# Interface changes in a minibinder against a Bacillales DUF309 domain-containing protein

Target sequence: MQERYPEQYLQFLKKFNQREFYDCHDLLEDIWMEQKTNKFLQGLLQMAVGLYHLECGNIKGARWMFTNAHKYLRAYSPQYWDLSVDEVLSYLEKCLQALPSSEKIPYDEVEKLDFPYQTFQLITEGNTDEGQ

Starting binder sequence: GNLSVAEYQAIKAQVVEVLLQRLGPEEDATVETILSAIEAAAGQMRLPEQTKREFLGNFIDLEAGPPTEEEKLWLIGRMQADVDHERRRRQ

A model of the two together, with the target as the first chain:
């Protein structure tokens, strides 16, 4: 097994797929502190923070964070750290389209949104093919 | 020169605590209230000036003049998420 990225990146994906977006923020922030020039990490951090802002009803913050995440992540298309960046970019576009027009909504209105939550799986290679 | 993860998180926790003490329960942070809270937290923790500047440098380029709009939104977005999270935890 070749590990190019820290364990916290895998933990981030697990938390993201569980919709624990503040935990995603924490995990990515710790990685980012060690690699501050890595715009891929900054883009993922902004996506997670954007989803957390949505949970708190801060639509303006979510819109800004998704827009910036997309800006930073497009440089890593099509794939980086075994993640399909093209899928993440598509997802960010869906998020931006799904946001309400208001700048802020009450917490109880957030749960009424039909928001397009999505999961991501890493692109895995090699080891599973050879394990037969 | 850069802060460790532990140092960064300790300073951030104190900044969030100052913000929680100063903001009303539903009041959003602004650039001005965040910068003031950073000054207060640095004083309370007796941080060297360089350490305070290294903390701020995670959000804004201190050598490039006034913060850009992108830097302001980055600072607000990050700190407000922490404030909102802590408000929800204390409920």

The site on the DUF309 domain-containing protein was largely helical. Helix 1 of the 91-residue binder lay against target Glu29, Asp30 and Met33, and helix 3 reached target Trp32 and Lys36. Helix 4 crossed a surface rich in aromatic residues, including target Tyr22, Trp32, Tyr52, His53 and Trp64.

All structures and binding effects were predicted by computation, and none was measured. Each mutant was compared with the template, meaning the best design up to that point. Residues belong to the binder unless identified as the target's.

## Asn58→Ser/Trp74→Phe

The Asn58→Ser/Trp74→Phe mutant was computed to be favorable and became the template. In helix 3, Ser58 stayed against target Trp32 but lacked the asparagine's hydrogen bond to target Lys36. In helix 4, Phe74 occupied the same site as the tryptophan, among target Trp32, Gln42, Leu45 and Gln46.

Nearby, Glu70 gained a backbone hydrogen bond with target Asn68 and packing against target Lys71, while Ile76 reached target Trp64. The smaller ring may have let helix 4 settle differently, although neither change was tested alone.

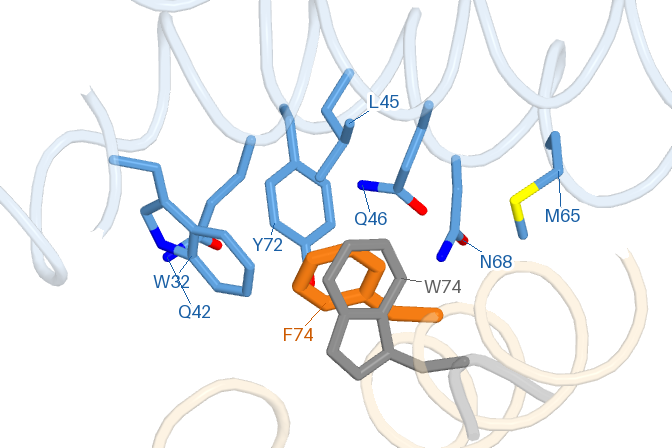
Trp74→Phe is shown with the old side chain in gray, the new one in orange and target residues, including Trp32, Gln42, Leu45 and Gln46, in blue. In every panel, a dashed line is a polar contact in that particular model; the text goes by what most predictions agree on, which may be fewer bonds.

## Glu70→His

Computed binding stayed about level with Glu70→His, and the template was retained. At this helix 4 position, histidine preserved the backbone hydrogen bond and packing with target Asn68. It gave up the glutamate's salt bridge to target Lys71 and its packing against target Lys71 and Tyr72, suggesting that these interactions contributed little on balance.

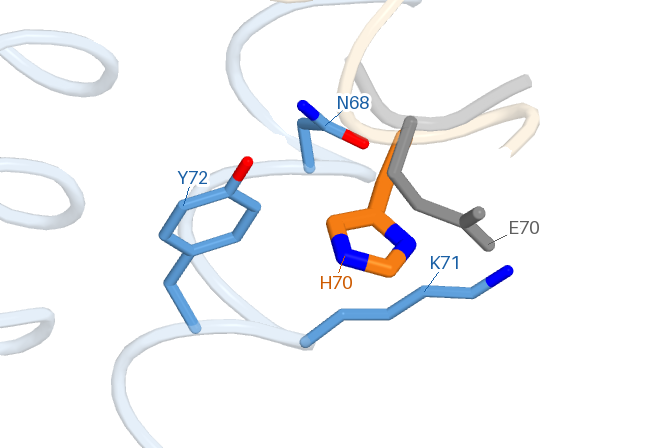
Glu70→His is shown beside target Asn68, Lys71 and Tyr72.

## Leu73→Pro

Leu73→Pro was expected to hurt binding and was discarded. Proline maintained the leucine's contact with target Trp64 and also reached target Asn68. However, Glu70 lost its packing against target Asn68 and Lys71, and Asp82 lost a hydrogen bond to target His25. Proline lacks the backbone amide hydrogen used in helical bonding, so a disturbance of helix 4 was a plausible cause.

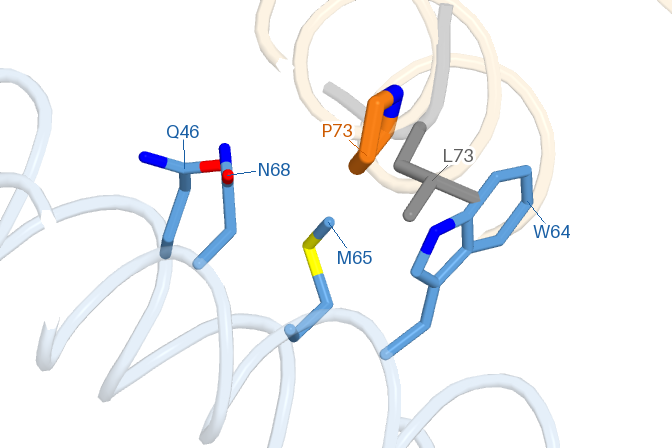
Leu73→Pro is shown with target Gln46, Trp64, Met65 and Asn68.

## Lys12→Arg/Arg78→Gly

The paired changes Lys12→Arg/Arg78→Gly were computed to be neutral and were not adopted. In helix 1, the salt bridge from position 12 moved from target Glu29 to target Asp26. In helix 4, Arg78 had formed a salt bridge with target Glu29, hydrogen-bonded to target His25 and rested against target His25 and Leu45. Glycine made no persistent contact. Either the arginine offered little net benefit, or Arg12 compensated for its removal.

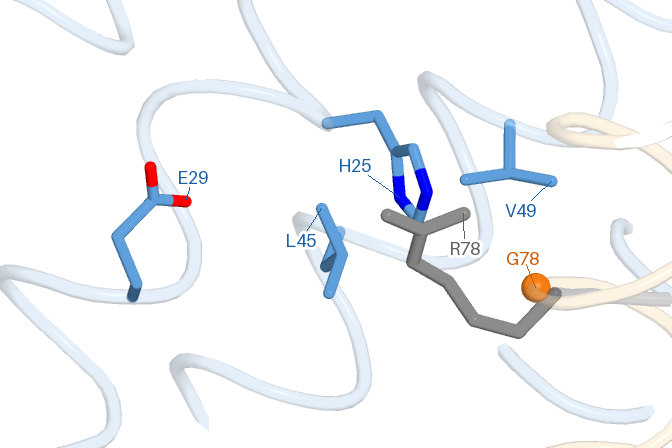
Arg78→Gly is shown with target His25, Glu29, Leu45 and Val49.

## Gly77→Tyr/His85→Ile

Computed binding went down with Gly77→Tyr/His85→Ile, so the template stood. Tyr77 kept the glycine's backbone hydrogen bond to target His53 and added packing against target His53, Lys60, Gly61, Trp64 and Met65. Farther along helix 4, Ile85 still lay against target Tyr22 and Tyr52 but could not reproduce the histidine's hydrogen bond to the latter. Contacts around Glu70 and Phe74 also rearranged. This mutant alone could not show which change was responsible.

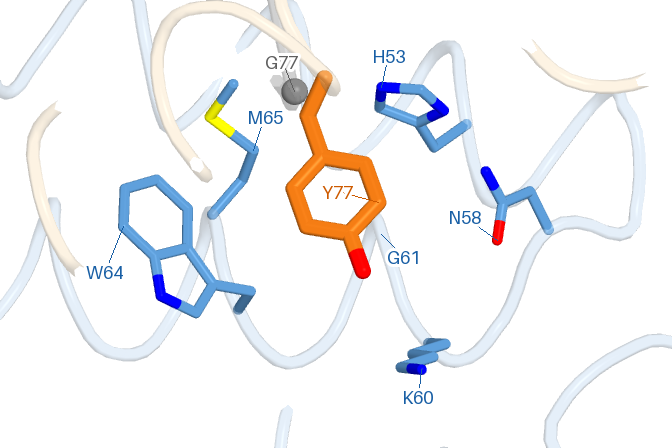
Gly77→Tyr is shown among target His53, Lys60, Gly61, Trp64 and Met65.

## Gly77→Trp

Gly77→Trp was expected to help binding and was carried into the template. Where glycine had offered only a backbone hydrogen bond to target His53, tryptophan kept that bond and spread its ring across target His53, Lys60, Gly61, Trp64 and Met65. The gain probably came from covering a surface that glycine had left unoccupied.

Elsewhere, Ser58 formed a hydrogen bond to target Lys36, and the contacts of Glu70 shifted from target Asn68 toward target Trp64 and Tyr72.

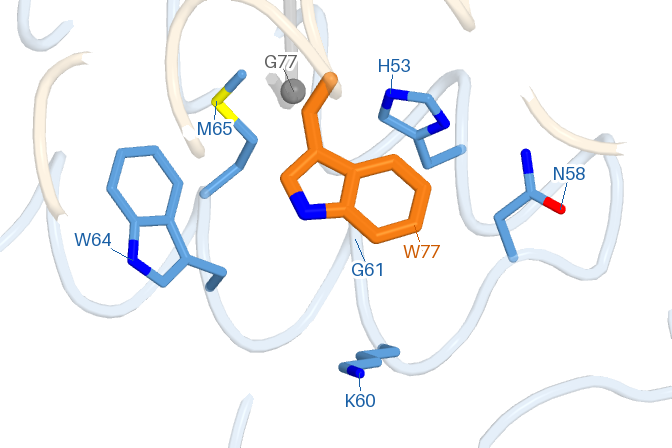
Gly77→Trp is shown among target His53, Lys60, Gly61, Trp64 and Met65.

## Leu73→Gln

Leu73→Gln made little difference to computed binding and was not kept. Glutamine rested on target Trp64 as leucine had, while Gln9 lost its hydrogen bond to target Glu29. The methylene groups of glutamine may have been enough for this contact, which did not appear to require a wholly nonpolar side chain.

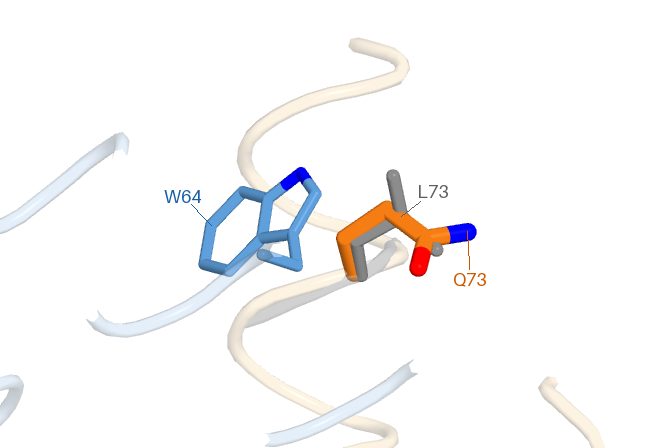
Leu73→Gln is shown next to target Trp64.

## Asn2→Lys/Phe59→Tyr

The Asn2→Lys/Phe59→Tyr mutant was expected neither to help nor to hurt, leaving the template unchanged. Position 2, in the N-terminal loop, had no lasting target contact with either residue. In helix 3, Tyr59 only grazed target Glu29, whereas phenylalanine had made no regular contact. Both positions seemed peripheral, and the accompanying shifts at Glu70, Phe74, Arg78 and Asp84 had no evident net effect.

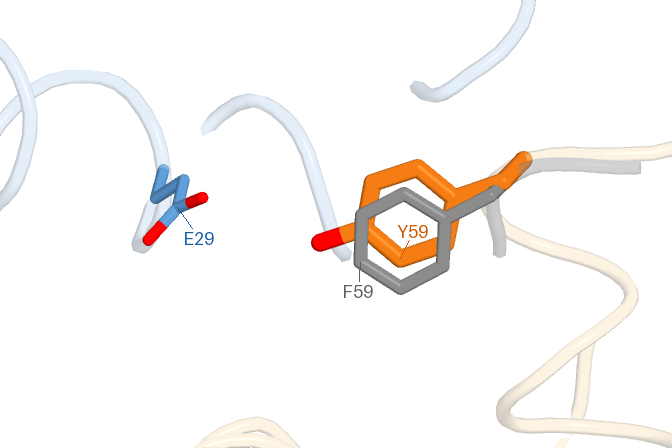
Phe59→Tyr is shown near target Glu29.

## Val5→Lys/Trp77→Val

With Val5→Lys/Trp77→Val, computed binding went down sharply, and the mutant was rejected. In helix 1, Lys5 added a salt bridge to target Asp30 but lost the valine's packing against target Met33. Val77 retained the backbone hydrogen bond and still met target His53, Trp64 and Met65, but no longer reached target Lys60 or Gly61. Among other shifts, Asp82 came close to the like-charged target Asp26.

Given the earlier benefit of Trp77 alone, removal of its broad ring was the likeliest cause, though a cost from Lys5 could not be excluded.

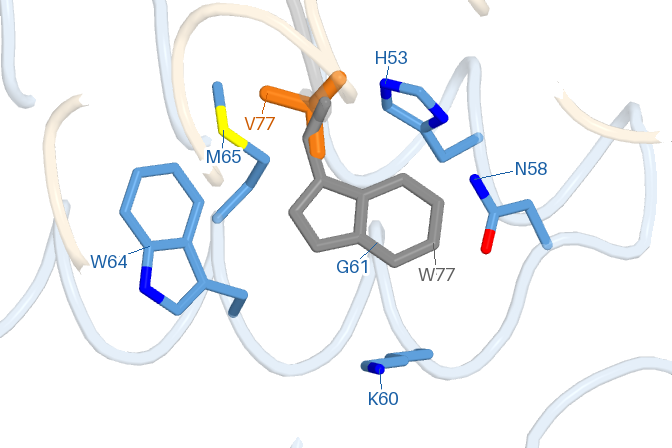
Trp77→Val is shown with target His53, Lys60, Gly61, Trp64 and Met65.

## His85→Tyr

His85→Tyr was computed to be roughly neutral, and histidine stayed in the template. Tyrosine preserved the packing against target Tyr22 and Tyr52, although both position 85 and Arg88 lost their hydrogen bonds to target Tyr52. A flat ring beside these target tyrosines may therefore have mattered more than the hydrogen bonding.

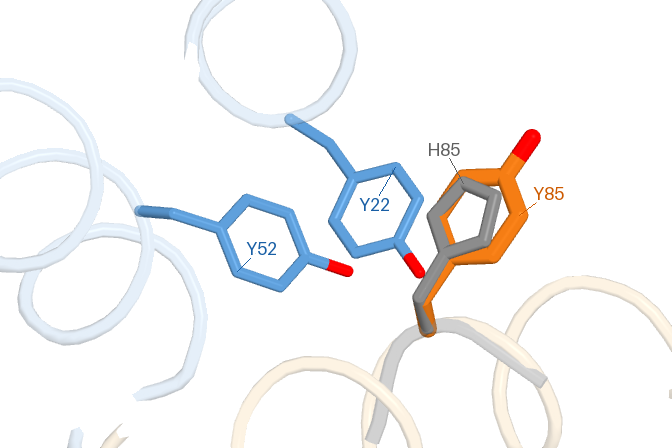
His85→Tyr is shown beside target Tyr22 and Tyr52.

## Gly1→Met

Computed binding was essentially unchanged by Gly1→Met, which was not adopted. The terminal glycine had only brushed target Lys36, and methionine found no stable partner. The hydrogen bond from Ser58 to target Lys36 disappeared without apparent cost.

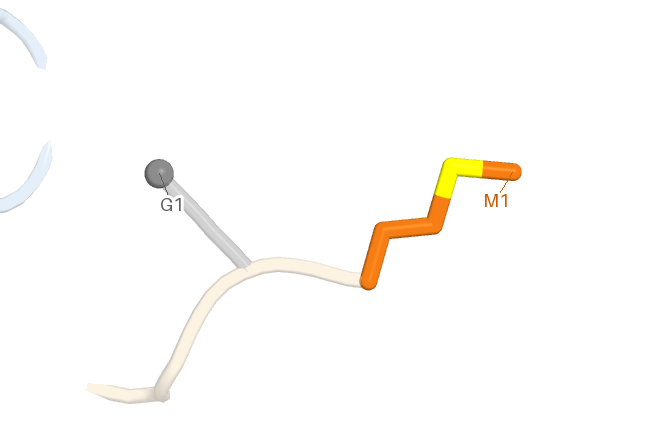
Gly1→Met is shown with the old binder superimposed on the new pose and no target residue near enough to draw.

## Gln9→Leu

Gln9→Leu had no appreciable predicted effect, so the template remained. Glutamine had hydrogen-bonded from helix 1 to target Glu29 and Asp30, whereas leucine made only a glancing contact with target Glu29. Packing of Val5 against target Asp30 and of Arg78 against target Glu29 was also lost. The glutamine's bonds may have been worth little because water can satisfy the same acidic groups.

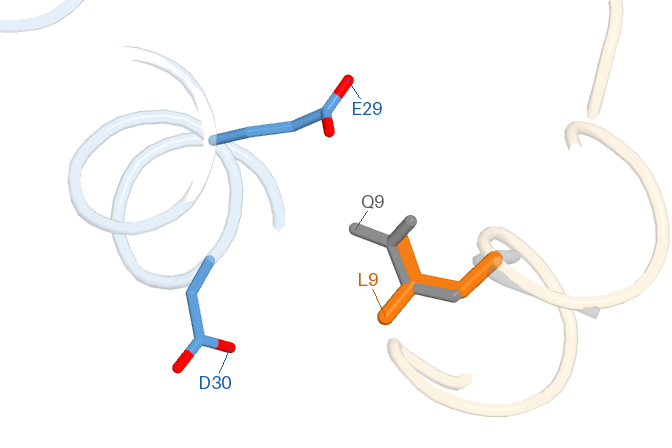
Gln9→Leu is shown opposite target Glu29 and Asp30.

## Leu73→Ile

The Leu73→Ile mutant was computed to bind about as well as the template and did not replace it. Isoleucine kept the contact with target Trp64 and extended to target Asn68. Glu70 traded its interactions with target Trp64 and Tyr72 for new ones with target Asn68 and Lys71, and Phe74 lost contact with target Trp64. These local arrangements appeared to be nearly equivalent.

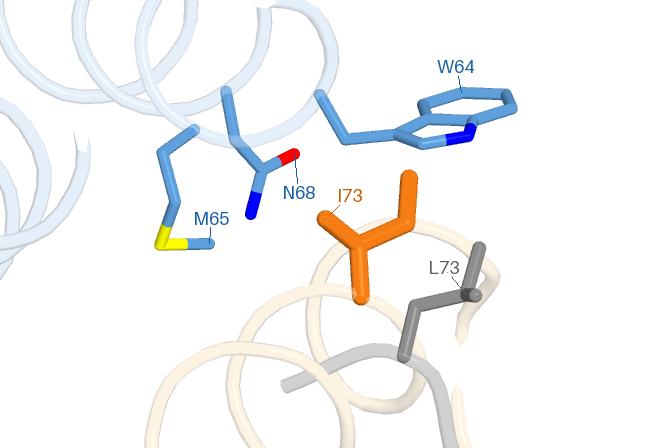
Leu73→Ile is shown with target Trp64, Met65 and Asn68.

## His85→Ile

On its own, His85→Ile was computed to be unfavorable and was dropped. Isoleucine still touched target Tyr22 and Tyr52, but the hydrogen bonds from position 85 and Arg88 to target Tyr52 were lost. So were the packing of Asp84 against target Cys56 and the bond from Gln9 to target Glu29.

Tyrosine had forfeited the same hydrogen bonds without penalty, which pointed to shape: a branched aliphatic group probably fitted the target tyrosines less well than a ring. The result also suggested that Ile85 had contributed to the decline in Gly77→Tyr/His85→Ile.

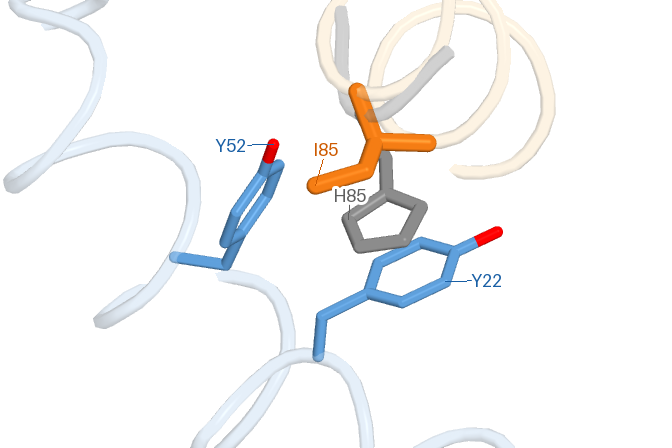
His85→Ile is shown beside target Tyr22 and Tyr52.

## Arg78→Met

Computed binding went up with Arg78→Met, and this mutant became the template. Methionine gave up the salt bridge to target Glu29, kept the packing against target Glu29 and Leu45, and newly reached target Met65. Glu70 also regained contact with target Asn68. A flexible, uncharged side chain plausibly suited this partly nonpolar site while avoiding the cost of stripping water from arginine. That reading was consistent with the earlier tolerance of Gly78 alongside Arg12.

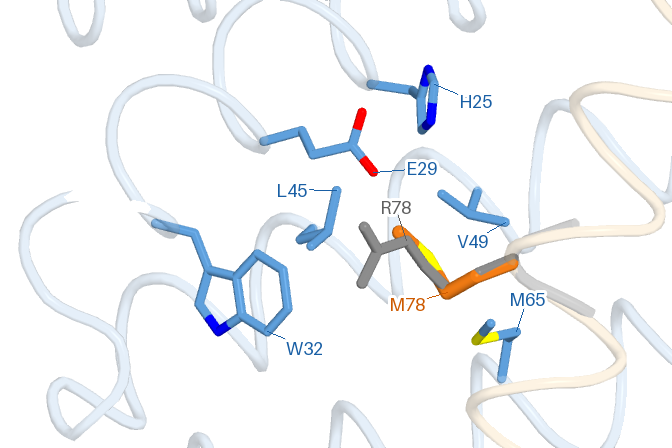
Arg78→Met is shown among target His25, Glu29, Trp32, Leu45, Val49 and Met65.

## Gln9→Lys/Met78→Lys

Together, Gln9→Lys/Met78→Lys left computed binding about the same, and neither was carried forward. Lys9 replaced the glutamine's hydrogen bonds with a salt bridge to target Asp30. Lys78 lost contact with target Met65 but lay against target Glu29, Trp32 and Leu45, forming a salt bridge to target Glu29 and a hydrogen bond to target His25.

A positive charge was thus tolerated at position 78 in this pairing. Lysine's slender chain may have mimicked methionine, or Lys9 may have offset a loss.

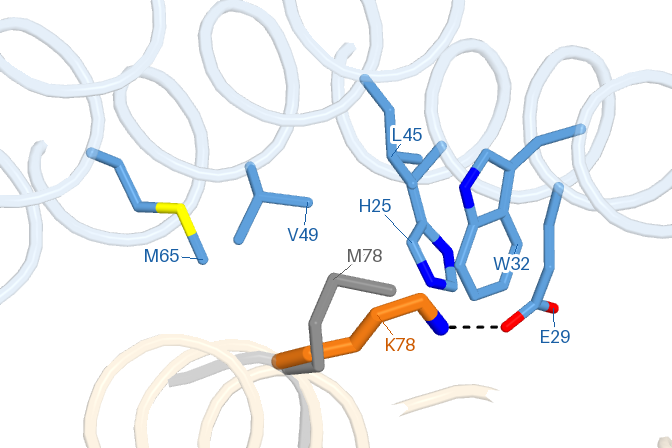
Met78→Lys is shown among target His25, Glu29, Trp32, Leu45, Val49 and Met65.

## Glu70→Arg

The charge reversal Glu70→Arg was computed to be neutral and was not retained. Arginine remained against target Trp64 and Asn68 and hydrogen-bonded to the latter. It lost the hydrogen bond to target Tyr72 and placed a positive charge near target Lys71, formerly the glutamate's salt-bridge partner. As with histidine, the result implied that this ion pair was dispensable.

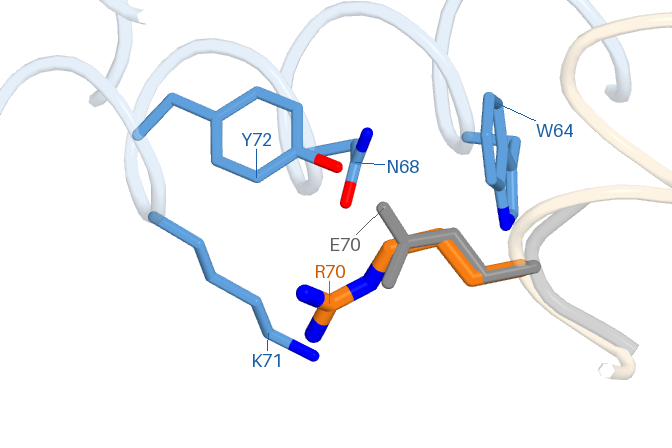
Glu70→Arg is shown with target Trp64, Asn68, Lys71 and Tyr72.

## Leu73→Met

Leu73→Met was expected to leave binding much as it was, and leucine was kept. Methionine lay against target Trp64 in its place, with no contacts altered elsewhere. Together with the glutamine and isoleucine mutants, this suggested that position 73 accepted varied side chains, provided that they were compatible with a helix.

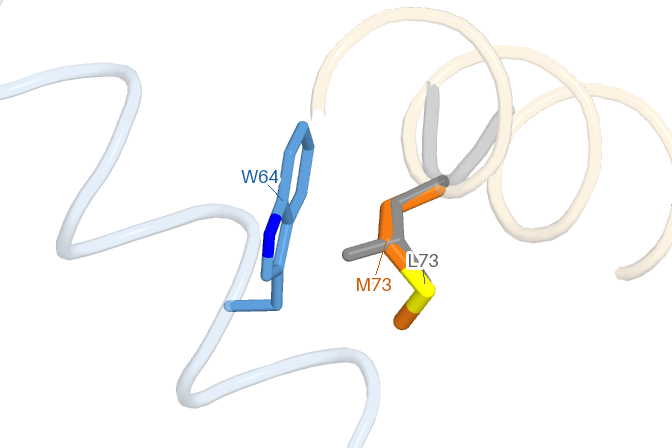
Leu73→Met is shown next to target Trp64.

## Final design and the target's preferences

The best design combined Asn58→Ser/Trp74→Phe/Gly77→Trp/Arg78→Met. It was computed to be far more favorable than the starting binder, and its interface was predicted with confidence.

Final binder sequence: GNLSVAEYQAIKAQVVEVLLQRLGPEEDATVETILSAIEAAAGQMRLPEQTKREFLGSFIDLEAGPPTEEEKLFLIWMMQADVDHERRRRQ

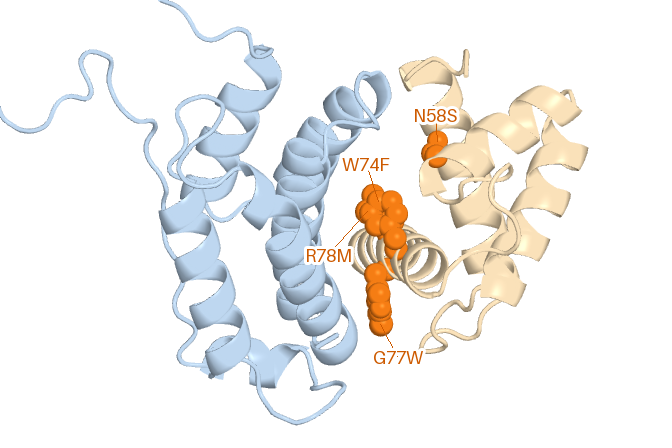
The whole final complex is shown with the target in pale blue, the binder in pale orange and the side chains that differ from the start as orange spheres.

The predictions favored an interface carried by aromatic and nonpolar packing along helix 4. The clearest preferences were tryptophan at position 77, covering target His53, Lys60, Gly61, Trp64 and Met65, and methionine over arginine at position 78, beside target Leu45 and Met65. Phenylalanine at position 74 suited the site by target Trp32, Gln42 and Gln46, although its benefit was never separated from that of Ser58. At position 85, they favored a ring, either histidine or tyrosine, against target Tyr22 and Tyr52.

Polar contacts from positions 9 and 70 could be exchanged with little predicted effect, and the changes at the N terminus offered no evident gain. Position 73 accepted leucine, isoleucine, methionine or glutamine against target Trp64. The predictions argued against proline at position 73, isoleucine at position 85 and a small residue at position 77.